Mutating a helical minibinder against an ATP synthase delta/epsilon domain

The target is the N-terminal domain of an ATP synthase F1 delta/epsilon subunit from an unclassified Candidatus Bipolaricaulota: MDVRLIAADREVFSGEAKALYARGVEGWFGILPGHAPAAFALEDAPLRVVTDSGERTFQVKAGVVHVRRDGVVILADEVSQGA

The starting binder has 65 residues: MEYLFHRLALAALRIDKERGKSDEEIREFGQILVEIAAALGIDQERVRQMLDAVLKGEDYEVPPN

Here is the predicted structure of the unmutated complex.
Amino acid sequence: MDVRLIAADREVFSGEAKALYARGVEGWFGILPGHAPAAFALEDAPLRVVTDSGERTFQVKAGVVHVRRDGVVILADEVSQGA
Amino acid sequence: MEYLFHRLALAALRIDKERGKSDEEIREFGQILVEIAAALGIDQERVRQMLDAVLKGEDYEVPPN
Repeated sequence: MDVRLIAADREVFSGEAKALYARGVEGWFGILPGHAPAAFALEDAPLRVVTDSGERTFQVKAGVVHVRRDGVVILADEVSQGA
Repeated sequence: MEYLFHRLALAALRIDKERGKSDEEIREFGQILVEIAAALGIDQERVRQMLDAVLKGEDYEVPPN
């Protein structure tokens, strides 16, 4: 599935992912290929992007994840790597 | 959430424009942002205004609220 992670100042990640794990207002959630369309409000927490080459972890603040049939868009106020 | 979303949407459109994406690509992503606003119950018309401003190369200021 295609993922775009966009911070207020730059596009942080763009590429194919096997899975996405993040924390929303209702708890931790995961997005896999074929996930139904949905929108999630993000909490301040790690966001994990799993790719064929490994796992990338980003620390995200205040944002949204929007799942579409053709990809995932993530907008976040602040994004950094690690905690 | 509405002010934050509008700021992030404007920033995302500007990033694509500055990276040299075509007007068609920018318009397509702008429609995705409108759909996100709709899903969140956020003012969609402001997103459309941002899109128009970015495509024209004009300034746009997100009102604080």

The site is mostly beta strand. The target's I6, V64, V73 and L75 offer a hydrophobic surface, accompanied by the charged R4, E11, R68 and D77. The binder lays its first helix across the target's I6, A8, L75 and D77, and its second along H66, R68 and V73. All structures here are computed, and every outcome reflects a prediction about the interface rather than a measured affinity. Each step mutates the working design, meaning the best binder so far.

The first step combines L8W, A12E, F29L and E35W, and it seems to diminish predicted affinity severely. Originally, the binder's L8 rests on the target's A8, L75, A76 and D77, A12 on I6, and F29 on R4, I6 and V73, while E35 pairs with R68. The variant cannot be placed reliably. Extra bulk and a charge against hydrophobic surface are plausible causes, but the four mutations cannot be separated.

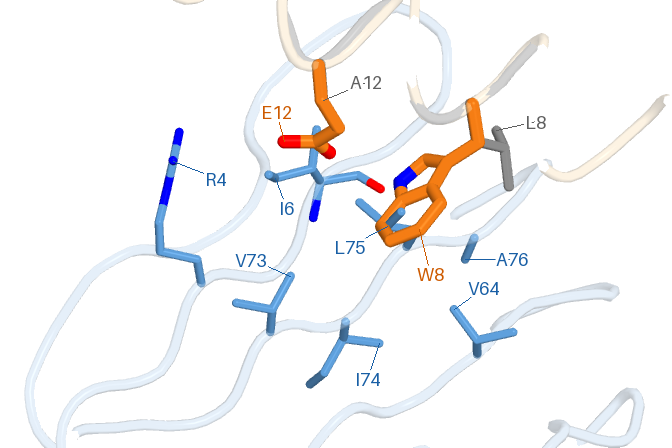
L8W and A12E laid onto the earlier pose near the target's I6, V73 and L75, with old side chains gray, new ones orange and target residues blue. Here and below, any dashes link polar atoms that lie close in one sampled model; some don't hold up in repeat predictions, and the text doesn't count them.

If the binder takes on L40F, its engagement with the target will likely be enhanced. The leucine, in the second helix, only grazes the target's A39 and V64. Phenylalanine settles against both, plus the target's F40 and A41, so the broader ring presumably covers surface that leucine could not reach. L40F joins the working design.

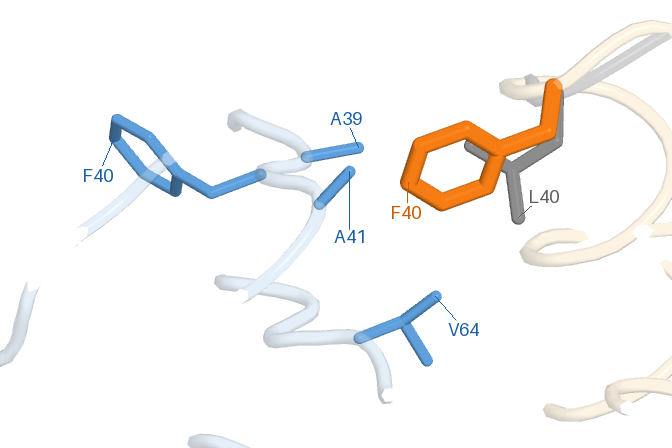
L40F with the target's A39, F40, A41 and V64.

With I32E, predicted affinity roughly matches the working design. Isoleucine leans on the target's R68, whereas glutamate lies along H66, R68 and V73 and hydrogen bonds to H66. The binder's F29 meanwhile loses the target's R4. This spot evidently tolerates an acid, but the mutation is not kept.

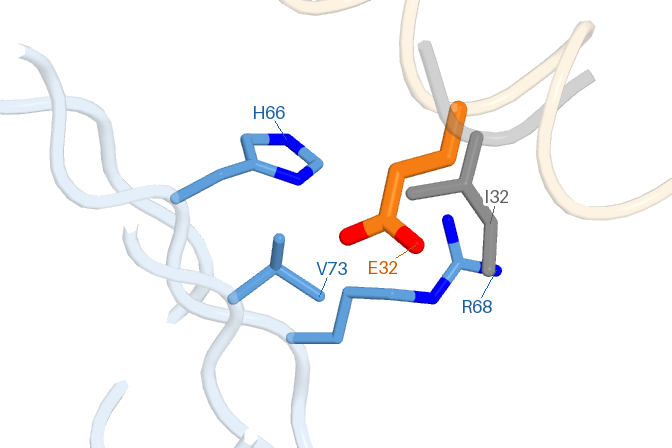
I32E with the target's H66, R68 and V73.

As for R7M with E35Y, the variant is predicted to bind more loosely. The binder's R7 and E35 form salt bridges to the target's D77 and R68, and neither neutral replacement finds a lasting contact. Losing these pairs probably outweighs the small packing gains along the first helix.

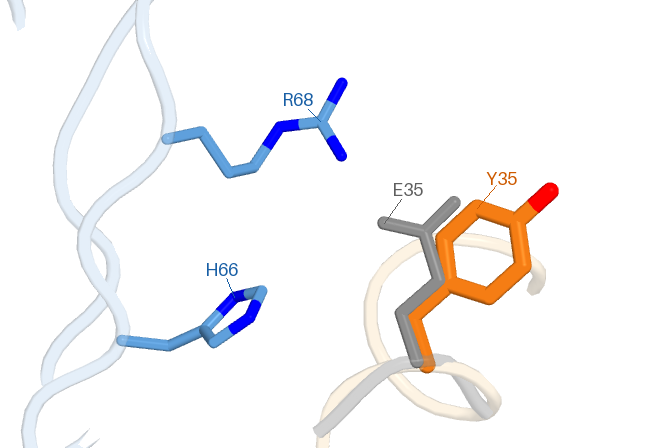
E35Y with the target's H66 and R68.

Next the binder is changed by M1F and D16Q, and the expected result is impaired binding. At the N terminus, phenylalanine touches the target's V64 as methionine did. Glutamine 16 gives up the salt bridge to the target's R4 and merely brushes E11. I suspect that lost pair, though the binder's F5 and L8 also slip off L75, and A12 off I6.

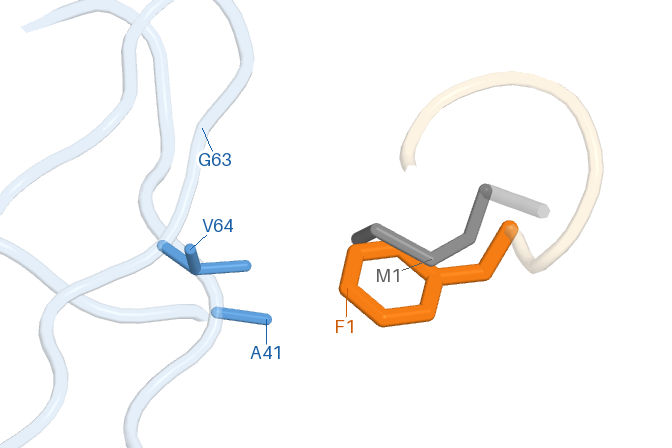
M1F with the target's A41, G63 and V64.

I read K21E with F29Y as a large predicted loss. The binder's loop residue K21 sits near the target's like-charged R4, so an acid looks attractive, yet the glutamate finds no stable partner. Tyrosine 29 retains the target's I6 and V73 but leaves R4. Its hydroxyl may suit that hydrophobic patch poorly, although the contacts hardly explain so large a drop.

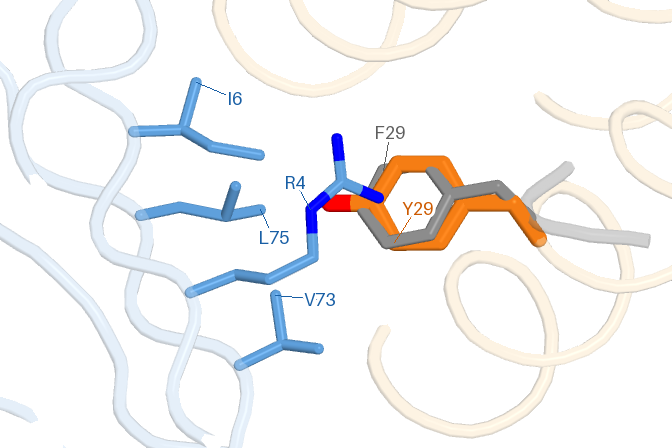
F29Y with the target's R4, I6, V73 and L75.

I15Y seems to diminish predicted affinity. Isoleucine, in the first helix, packs against the target's R10, and tyrosine spreads over D9, R10 and E11. The binder's R19 loses its salt bridge to E11, suggesting that the ring disturbs its neighbors. Touching more residues need not improve the fit.

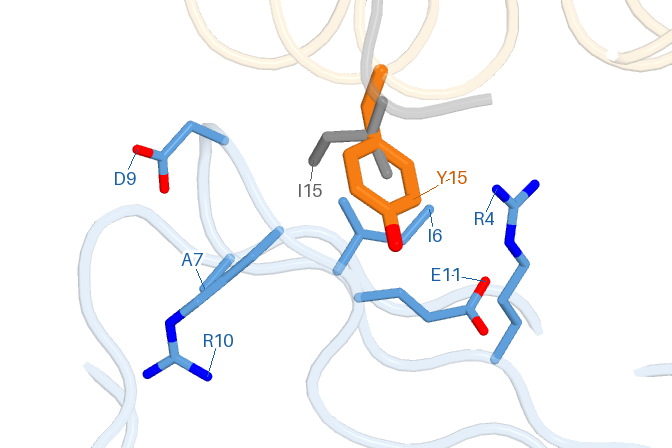
I15Y with the target's D9, R10 and E11.

If the binder takes on L4M, A12L, D16I and E35G, its engagement will likely be badly impaired. No dependable pose emerges. Beforehand, the binder's L4 rests on the target's A62 and D77, and A12 on I6, where leucine may be too large. The other two mutations remove the acids that pair with the target's R4 and R68. Any of these could contribute.

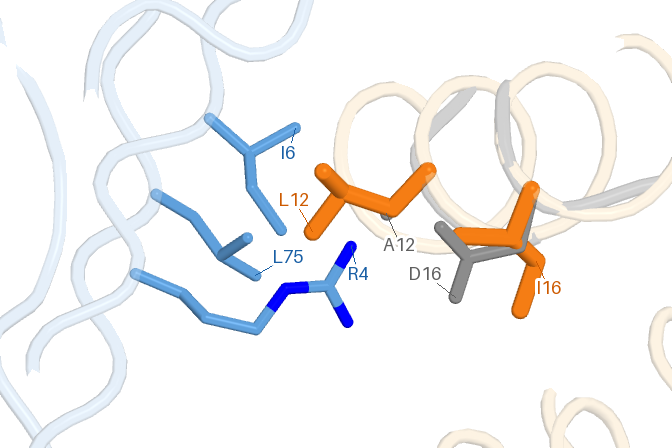
A12L and D16I laid onto the earlier pose, with the target's R4, I6 and L75.

With I15R, F29L, E35W and I36G, predicted affinity falls below the working design. Arginine 15 stays on the target's R10 and adds a hydrogen bond to the D9 backbone. Tryptophan 35 trades the R68 salt bridge for packing on P37, A38, H66 and R68. However, leucine 29 keeps only V73, and glycine 36 loses most of isoleucine's hold on H66 and V73. Thinner packing, and a glycine that may loosen the helix, plausibly outweigh the additions.

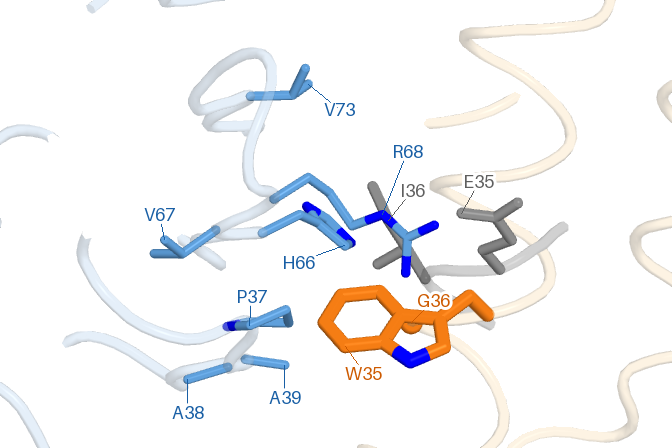
E35W and I36G with the target's P37, A38, H66, R68 and V73.

For R19Q, the model has the variant binding about as well as the working design. Arginine pairs with the target's E11 but also approaches the positive R4, while glutamine only skims both. An attraction and a repulsion disappear together and may cancel. The working design stays as it is.

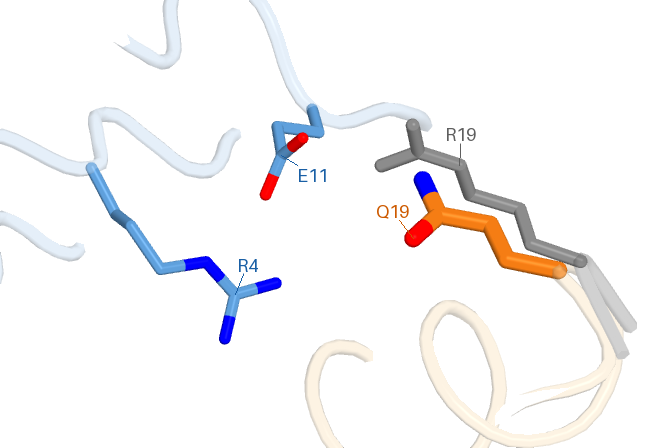
R19Q with the target's R4 and E11.

The binder is then changed by F5H, L8S, A11G and E35D, and severe impairment is predicted. Histidine 5 loses most of phenylalanine's contact with the target's V64 and L75, and glycine 11 scarcely reaches A8, where alanine packed. Serine 8 keeps L75 and hydrogen bonds to the A8 and A76 backbone, but supplies little hydrophobic bulk. Aspartate 35 preserves the R68 salt bridge, whereas the binder's R7 parts from D77. The weakened first helix is my main suspect.

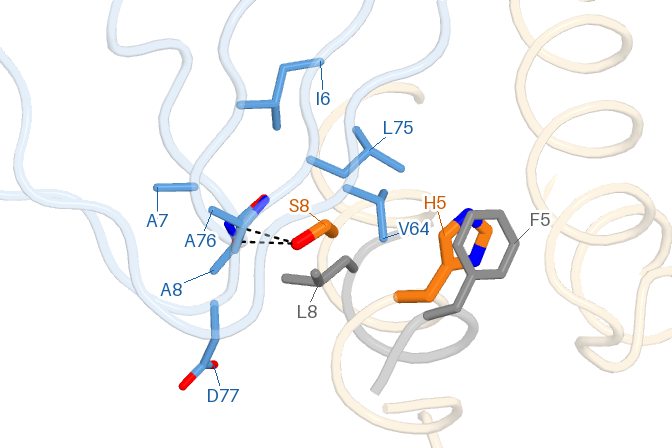
L8S and F5H with the target's A8, V64, L75 and A76.

I see the combination of E18R, R19Q, Q31E and I32E as a predicted gain. Position 18 previously had no lasting contact, and arginine now hydrogen bonds to the target's D9 backbone. Glutamine 19 hydrogen bonds to E11, while position 31 remains unengaged. Glutamate 32 repeats its earlier contacts and adds a salt bridge to R68. Some packing by the binder's M1, F5 and F29 is lost. Since R19Q and I32E were each neutral alone, the benefit may come from the other two or from the combination. All four are carried forward.

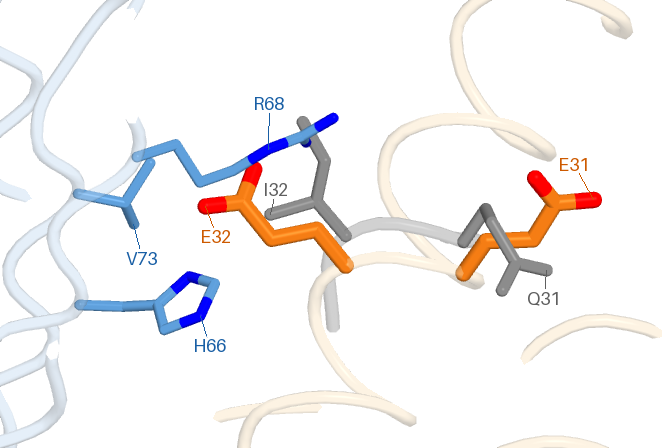
I32E and Q31E with the target's H66, R68 and V73.

D16E seems to leave predicted affinity intact. The longer acid keeps the salt bridge to the target's R4 and no longer sits close to E11, while the binder's A12 loses I6. Charge appears to matter more than length here. The working design retains aspartate.

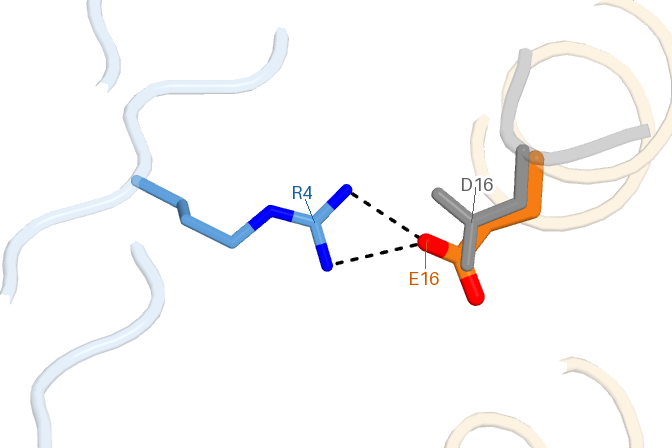
D16E with the target's R4.

If the binder takes on L8I, its engagement will likely be impaired. Isoleucine meets the same target residues as leucine, A8, L75, A76 and D77, but the binder's F5 comes off V64. Branching nearer the backbone may change how the helix seats.

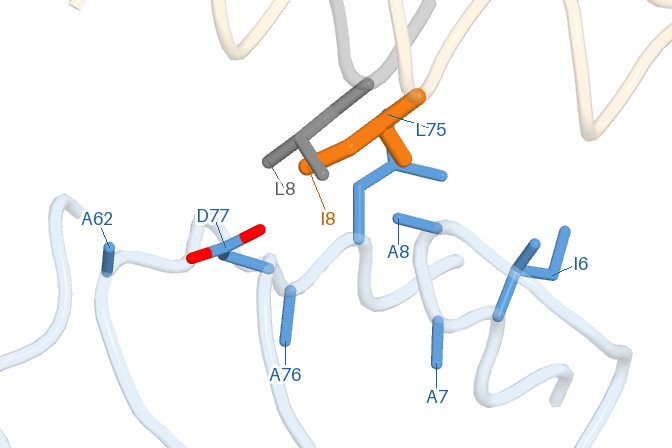
L8I with the target's A8, L75, A76 and D77.

With L8F, predicted affinity drops far below the working design. The ring keeps the target's L75, A76 and D77 but exchanges A8 for A62, which the binder's L4 loses. The binder's E32 also leaves V73. Taken with L8I and the variants carrying tryptophan or serine, this suggests a space fitted closely to leucine.

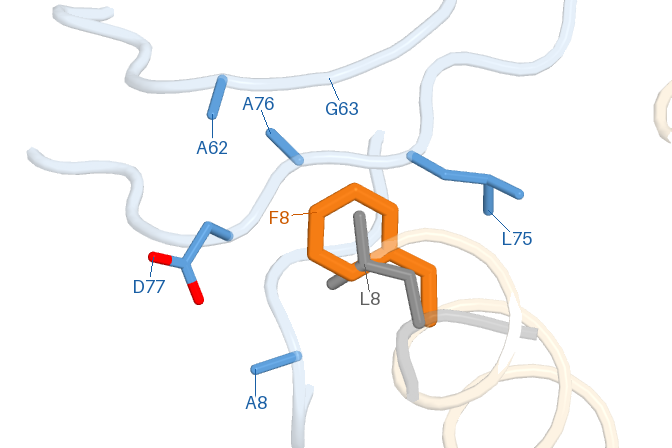
L8F with the target's A8, A62, L75, A76 and D77.

As for I42V with R46V, the variant is predicted to bind more tightly. Position 42 lies in a binder loop and 46 in the third helix, and neither holds a contact with the target before or after. The binder's M1 regains the target's V64, and D16 is no longer close to E11. Any benefit is presumably indirect, and these small shifts do not establish its cause. Both mutations are kept.

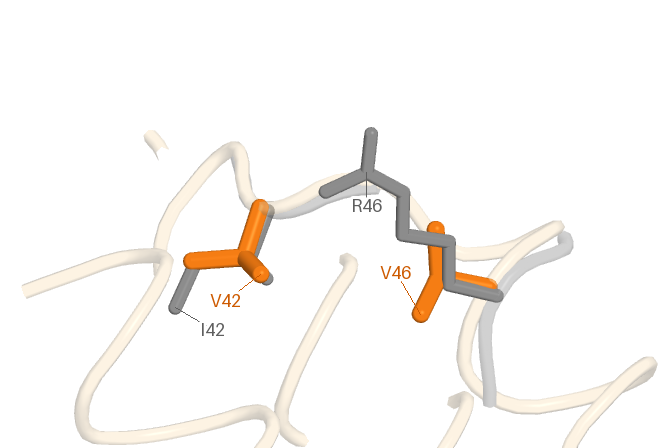
I42V and R46V, with no target residue near enough to be drawn.

The best design carries E18R, R19Q, Q31E, I32E, L40F, I42V and R46V. Its interface is modelled with confidence, and it is predicted to bind far better than the start: MEYLFHRLALAALRIDKRQGKSDEEIREFGEELVEIAAAFGVDQEVVRQMLDAVLKGEDYEVPPN

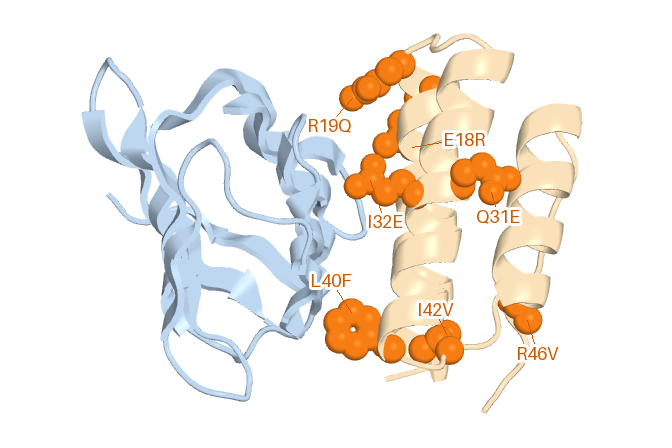
The final complex, with the target pale blue, the binder pale orange and side chains that differ from the start as orange spheres.

For this target, the predictions favor closely fitted hydrophobic side chains. The clearest cases are leucine at binder position 8, against the target's L75 and its neighbors, and phenylalanine at 40, over A39 to A41 and V64. Isoleucine is preferred to tyrosine at 15. Evidence from combined mutations also supports keeping the binder's L4, F5, F29 and I36, with alanines at 11 and 12.

Around that core, the favored designs pair binder R7 with target D77, either acid at 16 with R4, and acids at 32 and 35 with R68. Binder R18 and Q19 add hydrogen bonds to the target's D9 and E11, though their separate value is unproven. The predictions argue against reshaping position 8, making the hydrophobic contacts smaller or more polar, and removing the charged partners of the target's R4, R68 and D77.